# Side-chain swaps in a nanobody against a Streptomyces winged helix-turn-helix regulator

The starting design was a nanobody (VHH) that could not be placed with confidence anywhere on its target, a winged helix-turn-helix transcriptional regulator from Streptomyces. All structures and binding outcomes described here came from computation, not experiment.

Target sequence, possibly a single domain of the protein: MAVLVLGELGRNGTSRFGQLRQALAGVSEKMLTQTLRTLERDGLVSRTVYPEVPPHVEYELTALARRYGNR

Starting nanobody: QVQLVESGGGLVQAEGSLRLSCLVSGDFSNVLILGWYRQAPGKQREFVARILFYTFIDYADSVRGRFTISKDNSKKTLYLQMGSLQPEDTAVYYCRLFDFGEYWGQGTQVTVSS

Structure prediction before any mutation:
Amino acid sequence: MAVLVLGELGRNGTSRFGQLRQALAGVSEKMLTQTLRTLERDGLVSRTVYPEVPPHVEYELTALARRYGNR
Amino acid sequence: QVQLVESGGGLVQAEGSLRLSCLVSGDFSNVLILGWYRQAPGKQREFVARILFYTFIDYADSVRGRFTISKDNSKKTLYLQMGSLQPEDTAVYYCRLFDFGEYWGQGTQVTVSS
């Protein structure tokens, strides 16, 4: 799962949760949420919250993930 | 479906050395993260060392220069060589695998006496 999420972010860049879920067929909302949380905790994904109404959340690869994941 | 079994913990005097092993049942060769974490009594579990993207090695600042992480793909085993051990290194050490899921071992106790 984690490799698939990182690959999708690498291909499409900054993405919202719904975009990732659509791209990763067969992945439950819970599984994707847990994966993104773990990837953020590990420093491989950055989560940005835009304080709009409703709130807008985007995910992108960190510099660490881009540097090592492309090799 | 993946099981991690740590071994090699024990009681050691300050400045001593130990090598921890983590035997992985299941897929080992295409793992995003293999790592070691530790939890001291009354504290949160903390990062120690990891192998990231198959080959890149990352250490917590508190162990850099004293600990060495490595793996042996043929034995499906992750290692942590711990040197210059201090009492503050006392903790339960956990092996971690992260890829399609996050998997943890049951832990091995390391106790460093002064």
């Amino acid at each position: 799962m984690a490799v698939l999420v990182l690959g999708e972010l690498g291909r499409n860049g900054t993405s919202r949760f719904g975009q990732l879920r659509q791209a990763l067929a067969g992945v439950s909302e819970k599984m994707l949420t847990q994966t993104l949380r773990t990837l953020e905790r590990d420093g491989l994904v950055s989560r940005t919250v835009y304080p709009e109404v409703p709130p807008h959340v985007e995910y992108e690869l960190t510099a660490l993930a881009r540097r090592y994941g492309n090799r | 479906q993946v099981q991690l079994v740590e071994s090699g913990g024990g009681l050691v005097q300050a400045e001593g050395s130990l090598r921890l092993s983590c035997l992985v049942s299941g897929d080992f060769s295409n793992v995003l993260i293999l790592g070691w974490y530790r939890q001291a009594p009354g504290k949160q579990r903390e990062f120690v060392a990891r192998i990231l993207f198959y080959t890149f090695i990352d250490y917590a600042d508190s162990v850099r220069g004293r600990f060495t992480i490595s793996k042996d793909n043929s034995k499906k085993t992750l290692y942590l060589q711990m040197g210059s051990l201090q009492p503050e290194d006392t903790a339960v050490y956990y092996c971690r695998l992260f890829d399609f899921g996050e998997y943890w071992g049951q832990g091995t106790q390391v106790t460093v006496s002064s």

Residues are numbered sequentially along each chain, not by an antibody scheme. Each design was built on, and compared with, the best one so far, called the current lead.

## 1. F56A and F98L

Swapping F56A in CDR2 and F98L in CDR3 improved predicted binding. The nanobody now had a defined position, with Ala56 against the target's Tyr68 and Leu98 against its Ala2 and Thr38. Both swaps replaced an aromatic ring with a smaller nonpolar group, which may have let the loops approach more closely, though neither was tested alone. This design became the current lead.

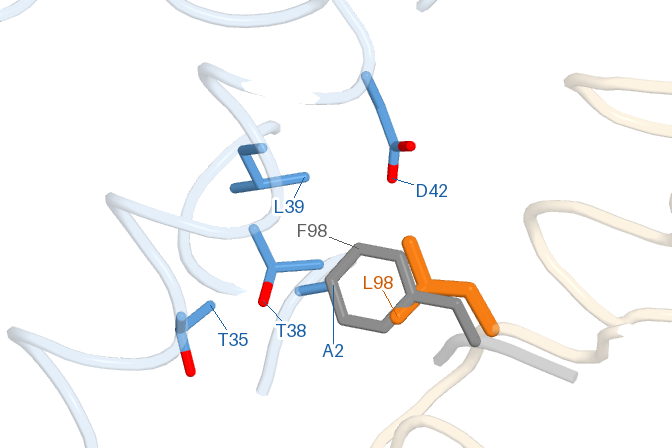
The F98L swap near target Ala2, Thr38 and Asp42, with the old side chain in gray, the new one in orange and target residues in blue. Here and below, any dashes link polar atoms that lie close in one sampled model; only those that persist from model to model count as bonds in the text.

## 2. L32F and I33D

The CDR1 pair L32F and I33D was predicted to be highly damaging. In the current lead, Leu32 touched the target's Leu6 and Ile33 lay against its Asp42; the variant had no reliable placement. A ring at 32 may have been too bulky, or an aspartate at 33 may have been repelled by Asp42. Both swaps were dropped.

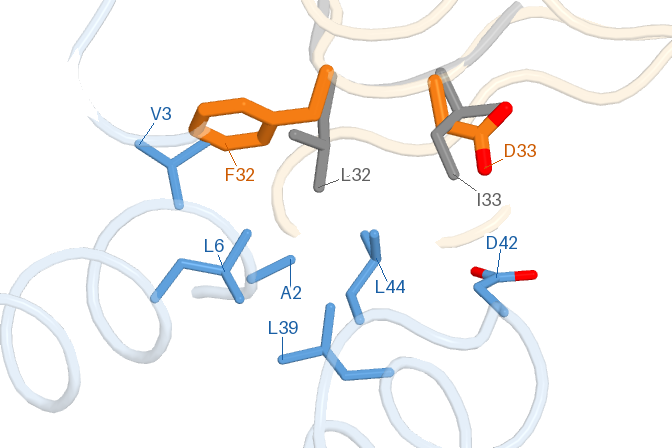
L32F and I33D laid onto the earlier design's pose, near target Leu6 and Asp42.

## 3. F53E

With F53E in CDR2, the nanobody was predicted to bind much worse. Phe53 had covered a largely hydrophobic patch formed by the target's Leu6, Leu44, Ala65, Tyr68 and Gly69. Glutamate removed the ring and introduced a charge that is costly to bury, which probably explains why the complex could no longer be modelled with confidence. Phe53 was retained.

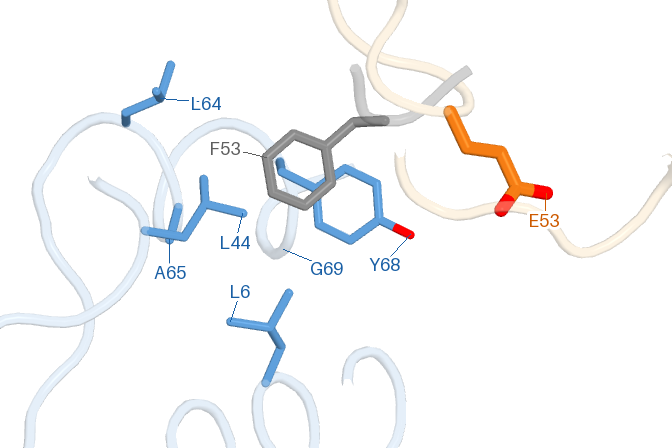
F53E among target Leu6, Leu44, Ala65, Tyr68 and Gly69.

## 4. L98M and E102S

Predicted binding fell sharply when L98M and E102S were combined in CDR3. Leu98 had rested on the target's Ala2 and Thr38, while Glu102 only grazed Thr38, and no clear binding arrangement survived. Leu98's closer involvement suggests that the longer, more flexible methionine fitted poorly, but the loss of the glutamate could also have mattered. Neither swap was kept.

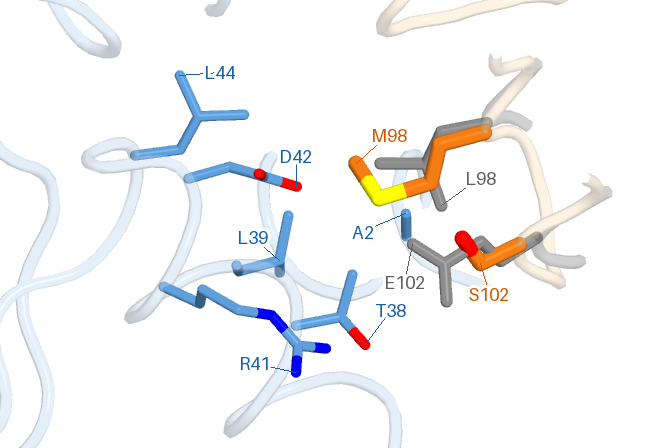
L98M and E102S near target Ala2, Thr38, Arg41 and Asp42.

## 5. L32G and T55I

The design carrying L32G in CDR1 and T55I in CDR2 was predicted to bind far worse. Its position on the target became uncertain. Glycine removed the side chain that had met the target's Leu6 and may have loosened the loop, whereas Thr55 had only brushed the target's Arg71. The first change seems the likelier cause, although the two were not separated. The current lead stood.

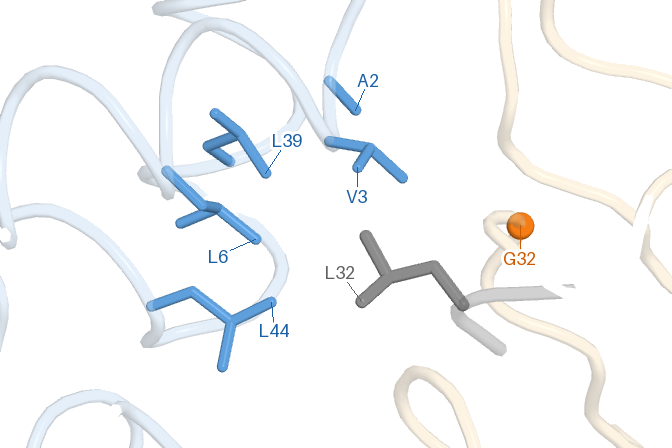
L32G beside target Ala2, Val3 and Leu6.

## 6. L32I

On its own, L32I was predicted to be advantageous. Leu32 had reached only the target's Leu6, whereas Ile32 also met Ala2 and Val3. Elsewhere, the nanobody's Phe100 gained a backbone hydrogen bond with Ala2, and its Leu98 lost contact with Thr38. Isoleucine is the same size as leucine but branches nearer the backbone, a shape that apparently suited the target's N-terminal helix. The design became the current lead.

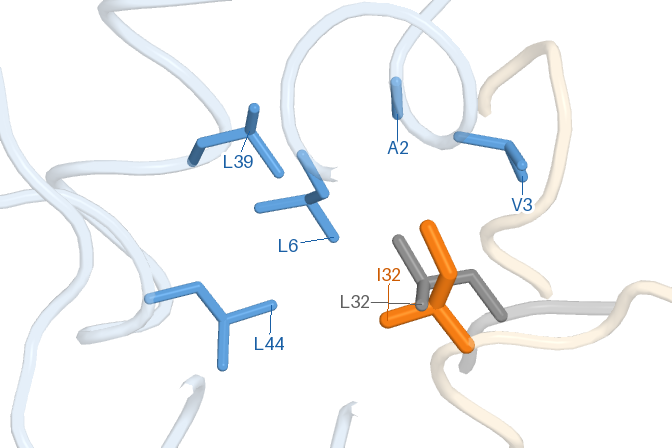
L32I beside target Ala2, Val3 and Leu6.

## 7. L98W

The CDR3 swap L98W greatly reduced predicted binding. Leu98 had sat against the target's Ala2, and with tryptophan there the nanobody could not be confidently positioned. The large indole ring probably lacked room, consistent with the unplaced starting design having carried phenylalanine here. Leu98 was kept.

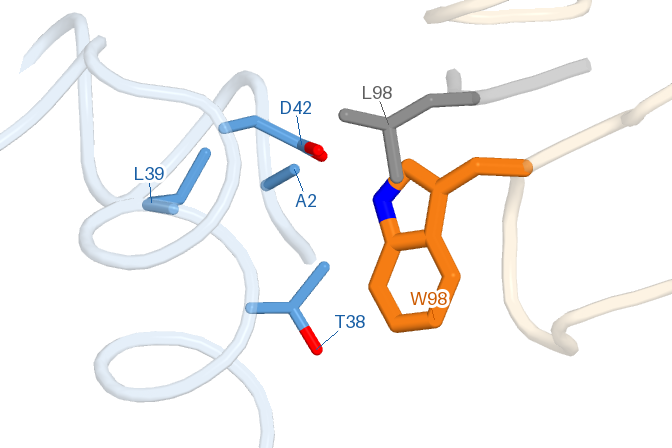
L98W near target Ala2, Thr38, Leu39 and Asp42.

## 8. I32S and F100H

Together, I32S in CDR1 and F100H in CDR3 were predicted to be severely damaging. Ile32 had contacted the target's Ala2, Val3 and Leu6. Phe100 had lain on Val3 and Leu4, its backbone hydrogen-bonded to those of Met1 and Ala2. Both swaps put smaller, more polar groups against this nonpolar stretch, so either could explain the loss of a well-defined complex. Both were discarded.

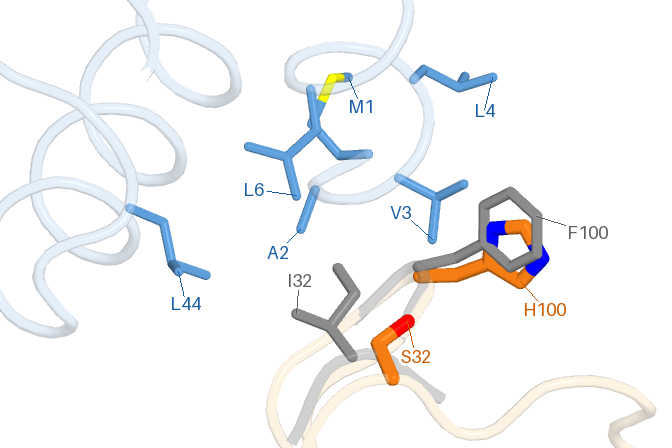
I32S and F100H laid onto the earlier design's pose, near target Met1, Ala2, Val3, Leu4 and Leu6.

## 9. I32Y

Predicted binding was strongly reduced by I32Y. Where Ile32 had fitted against the target's Ala2, Val3 and Leu6, tyrosine left no dependable arrangement. This single swap suggested that the site had little room for a large ring, in line with the earlier pair that included phenylalanine. Ile32 stayed.

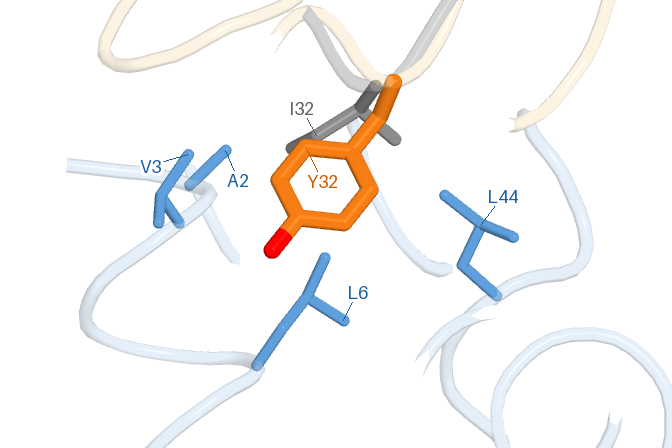
I32Y beside target Ala2, Val3 and Leu6.

## 10. A56H and R96T

A design with A56H in CDR2 and R96T in CDR3 was predicted to bind much worse. Ala56 had touched the target's Tyr68, and Arg96 had formed a salt bridge with its Asp42; the variant had no settled position. Short, uncharged threonine cannot make that bridge, which offers a plausible cause, though the histidine may have contributed. The current lead was unchanged.

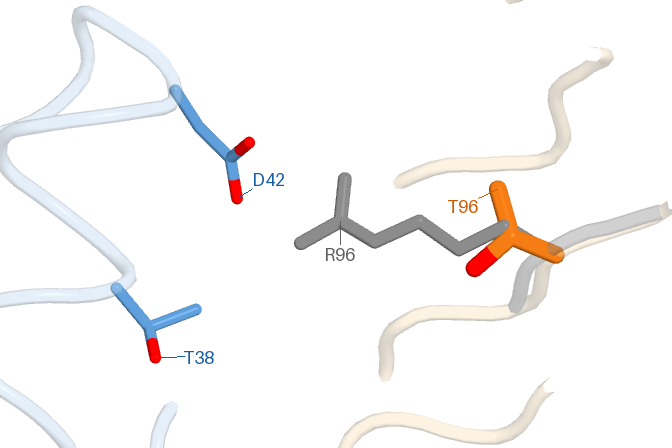
R96T laid onto the earlier design's pose, near target Thr38 and Asp42.

## 11. F100L

The swap F100L reduced predicted binding. Leu100 preserved the backbone hydrogen bond with the target's Met1, but lost both the bond with Ala2 and the packing on Val3 and Leu4. Hydrophobicity alone was apparently insufficient: the broader aromatic ring may have been needed to reach those side chains and hold the backbone in place. The swap was not adopted.

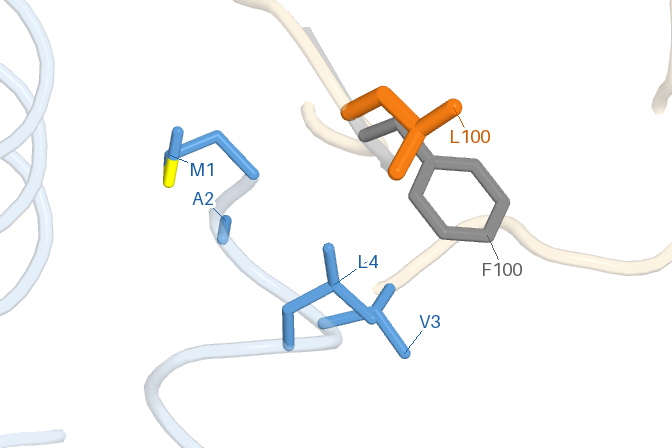
F100L beside target Met1, Ala2, Val3 and Leu4.

## 12. L98T

With L98T, predicted binding dropped steeply. Leu98 had met the target's Ala2, but the threonine variant could not be placed reliably. Threonine is shorter and polar, so it probably filled the space poorly. Taken with the tryptophan result, this pointed to a need for a medium-sized nonpolar side chain, and Leu98 remained.

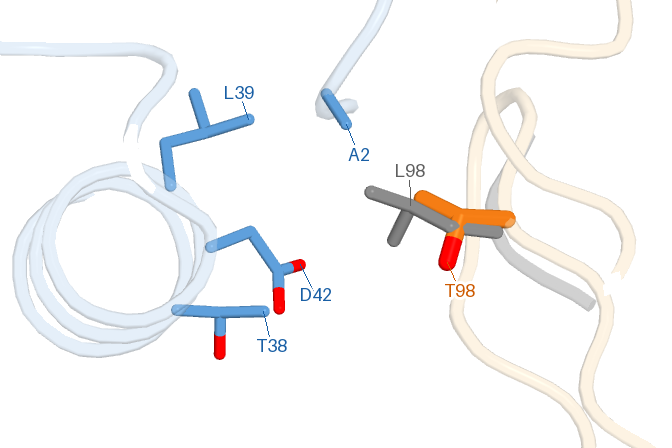
L98T near target Ala2, Thr38, Leu39 and Asp42.

## 13. L52F

The nanobody was predicted to bind worse with L52F in CDR2. Leu52 had touched the target's Leu64, and Phe52 reached Leu44 as well, while the nanobody's Arg50 gained a salt bridge with Asp42. These added contacts did not explain the decline, and showed that a more extensive interface need not be predicted to bind better. Leu52 was retained.

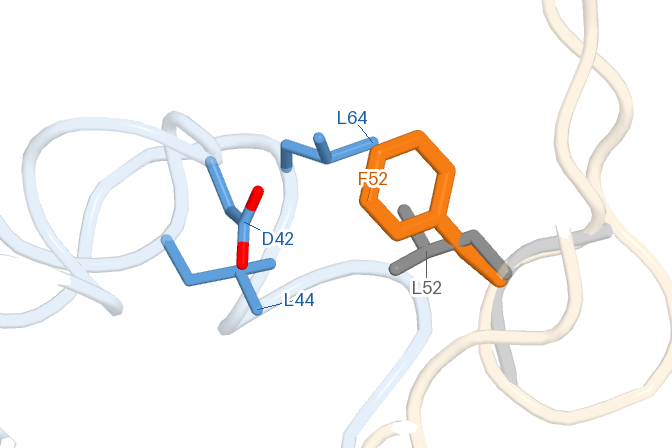
L52F near target Asp42, Leu44 and Leu64.

## 14. F100Y

Predicted binding was improved by F100Y. Like phenylalanine, Tyr100 lay on the target's Val3 and Leu4 and made backbone hydrogen bonds with Met1 and Ala2. Keeping the ring presumably preserved what leucine had lost, but the unchanged contacts did not reveal why the hydroxyl helped. This design took over as the current lead.

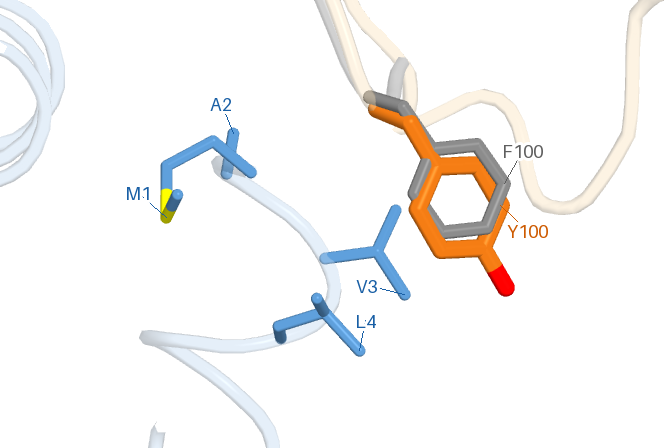
F100Y beside target Met1, Ala2, Val3 and Leu4.

## 15. I32V and L98A

Combining I32V in CDR1 with L98A in CDR3 was predicted to be very damaging. Ile32 had contacted the target's Ala2, Val3 and Leu6, and Leu98 had also met Ala2. Shortening both may have left a gap around Ala2, and the nanobody's placement became uncertain. Whether valine alone would have been tolerated was not established. Neither swap was carried forward.

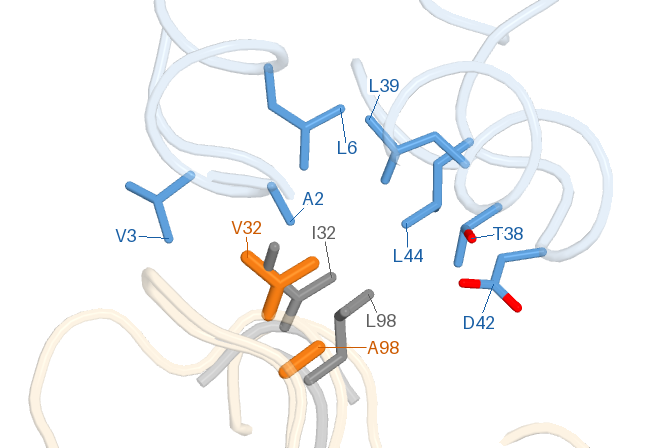
I32V and L98A near target Ala2, Val3, Leu6 and Thr38.

## 16. A56R and D99S

The design with A56R in CDR2 and D99S in CDR3 was predicted to bind better. Arg56 kept alanine's contact with the target's Tyr68 and extended to Leu64, plausibly through its long, flexible hydrocarbon stem. Ser99 retained the backbone hydrogen bond that aspartate had made with the target's Val3, while the nanobody's Asn30 lost touch with Val3. The gain could have come from the added packing, the more positive charge or both. Both swaps were kept.

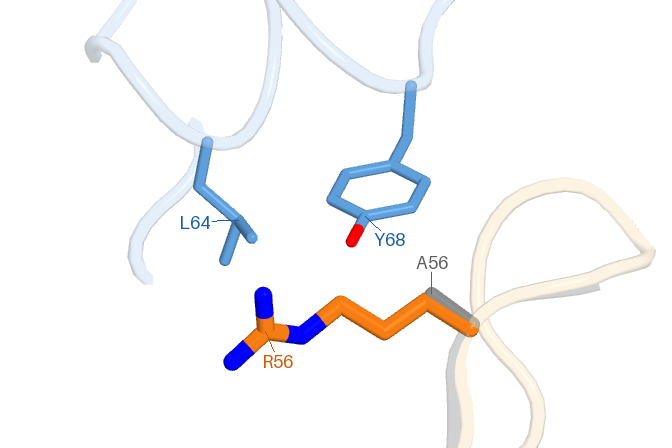
A56R beside target Leu64 and Tyr68.

## The final design and what the target favors

Design 16 was the best overall. It differed from the start by L32I, F56R, F98L, D99S and F100Y, had a confidently modelled interface, and was predicted to bind far better.

Final nanobody: QVQLVESGGGLVQAEGSLRLSCLVSGDFSNVIILGWYRQAPGKQREFVARILFYTRIDYADSVRGRFTISKDNSKKTLYLQMGSLQPEDTAVYYCRLLSYGEYWGQGTQVTVSS

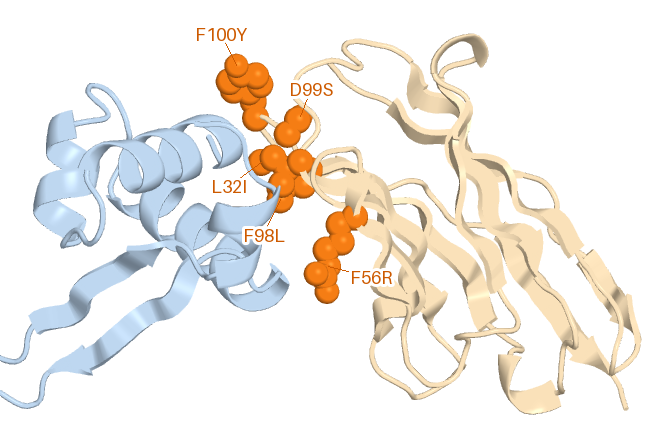
The final complex, with the target in pale blue, the nanobody in pale orange and side chains that differ from the start as orange spheres.

At the target's N-terminus, the predictions favored closely fitted nonpolar side chains supported by backbone hydrogen bonds. Nanobody position 32 did best with isoleucine against Ala2, Val3 and Leu6, and position 98 with leucine against Ala2. Position 100 favored an aromatic ring over Val3 and Leu4, preferably tyrosine, while the backbone at 99 and 100 paired with the target's Met1 to Val3.

On the neighboring hydrophobic patch, the predictions favored the nanobody's Phe53 against Leu6, Tyr68 and Gly69, and its Leu52 against Leu44 and Leu64. Arg56 was accommodated along Leu64 and Tyr68, although its own contribution was not isolated. The target's Asp42 appeared to call for a positive partner: the nanobody's Arg96 formed a salt bridge with it, Arg50 hydrogen-bonded to its backbone, and Ile33 lay alongside.

Single swaps argued against large rings at 32, 52 and 98, a small polar residue at 98, an acid at 53, and leucine in place of the ring at 100. With less certainty, paired swaps argued against shrinking 32, placing an acid at 33 beside the target's Asp42, or removing the positive charge at 96.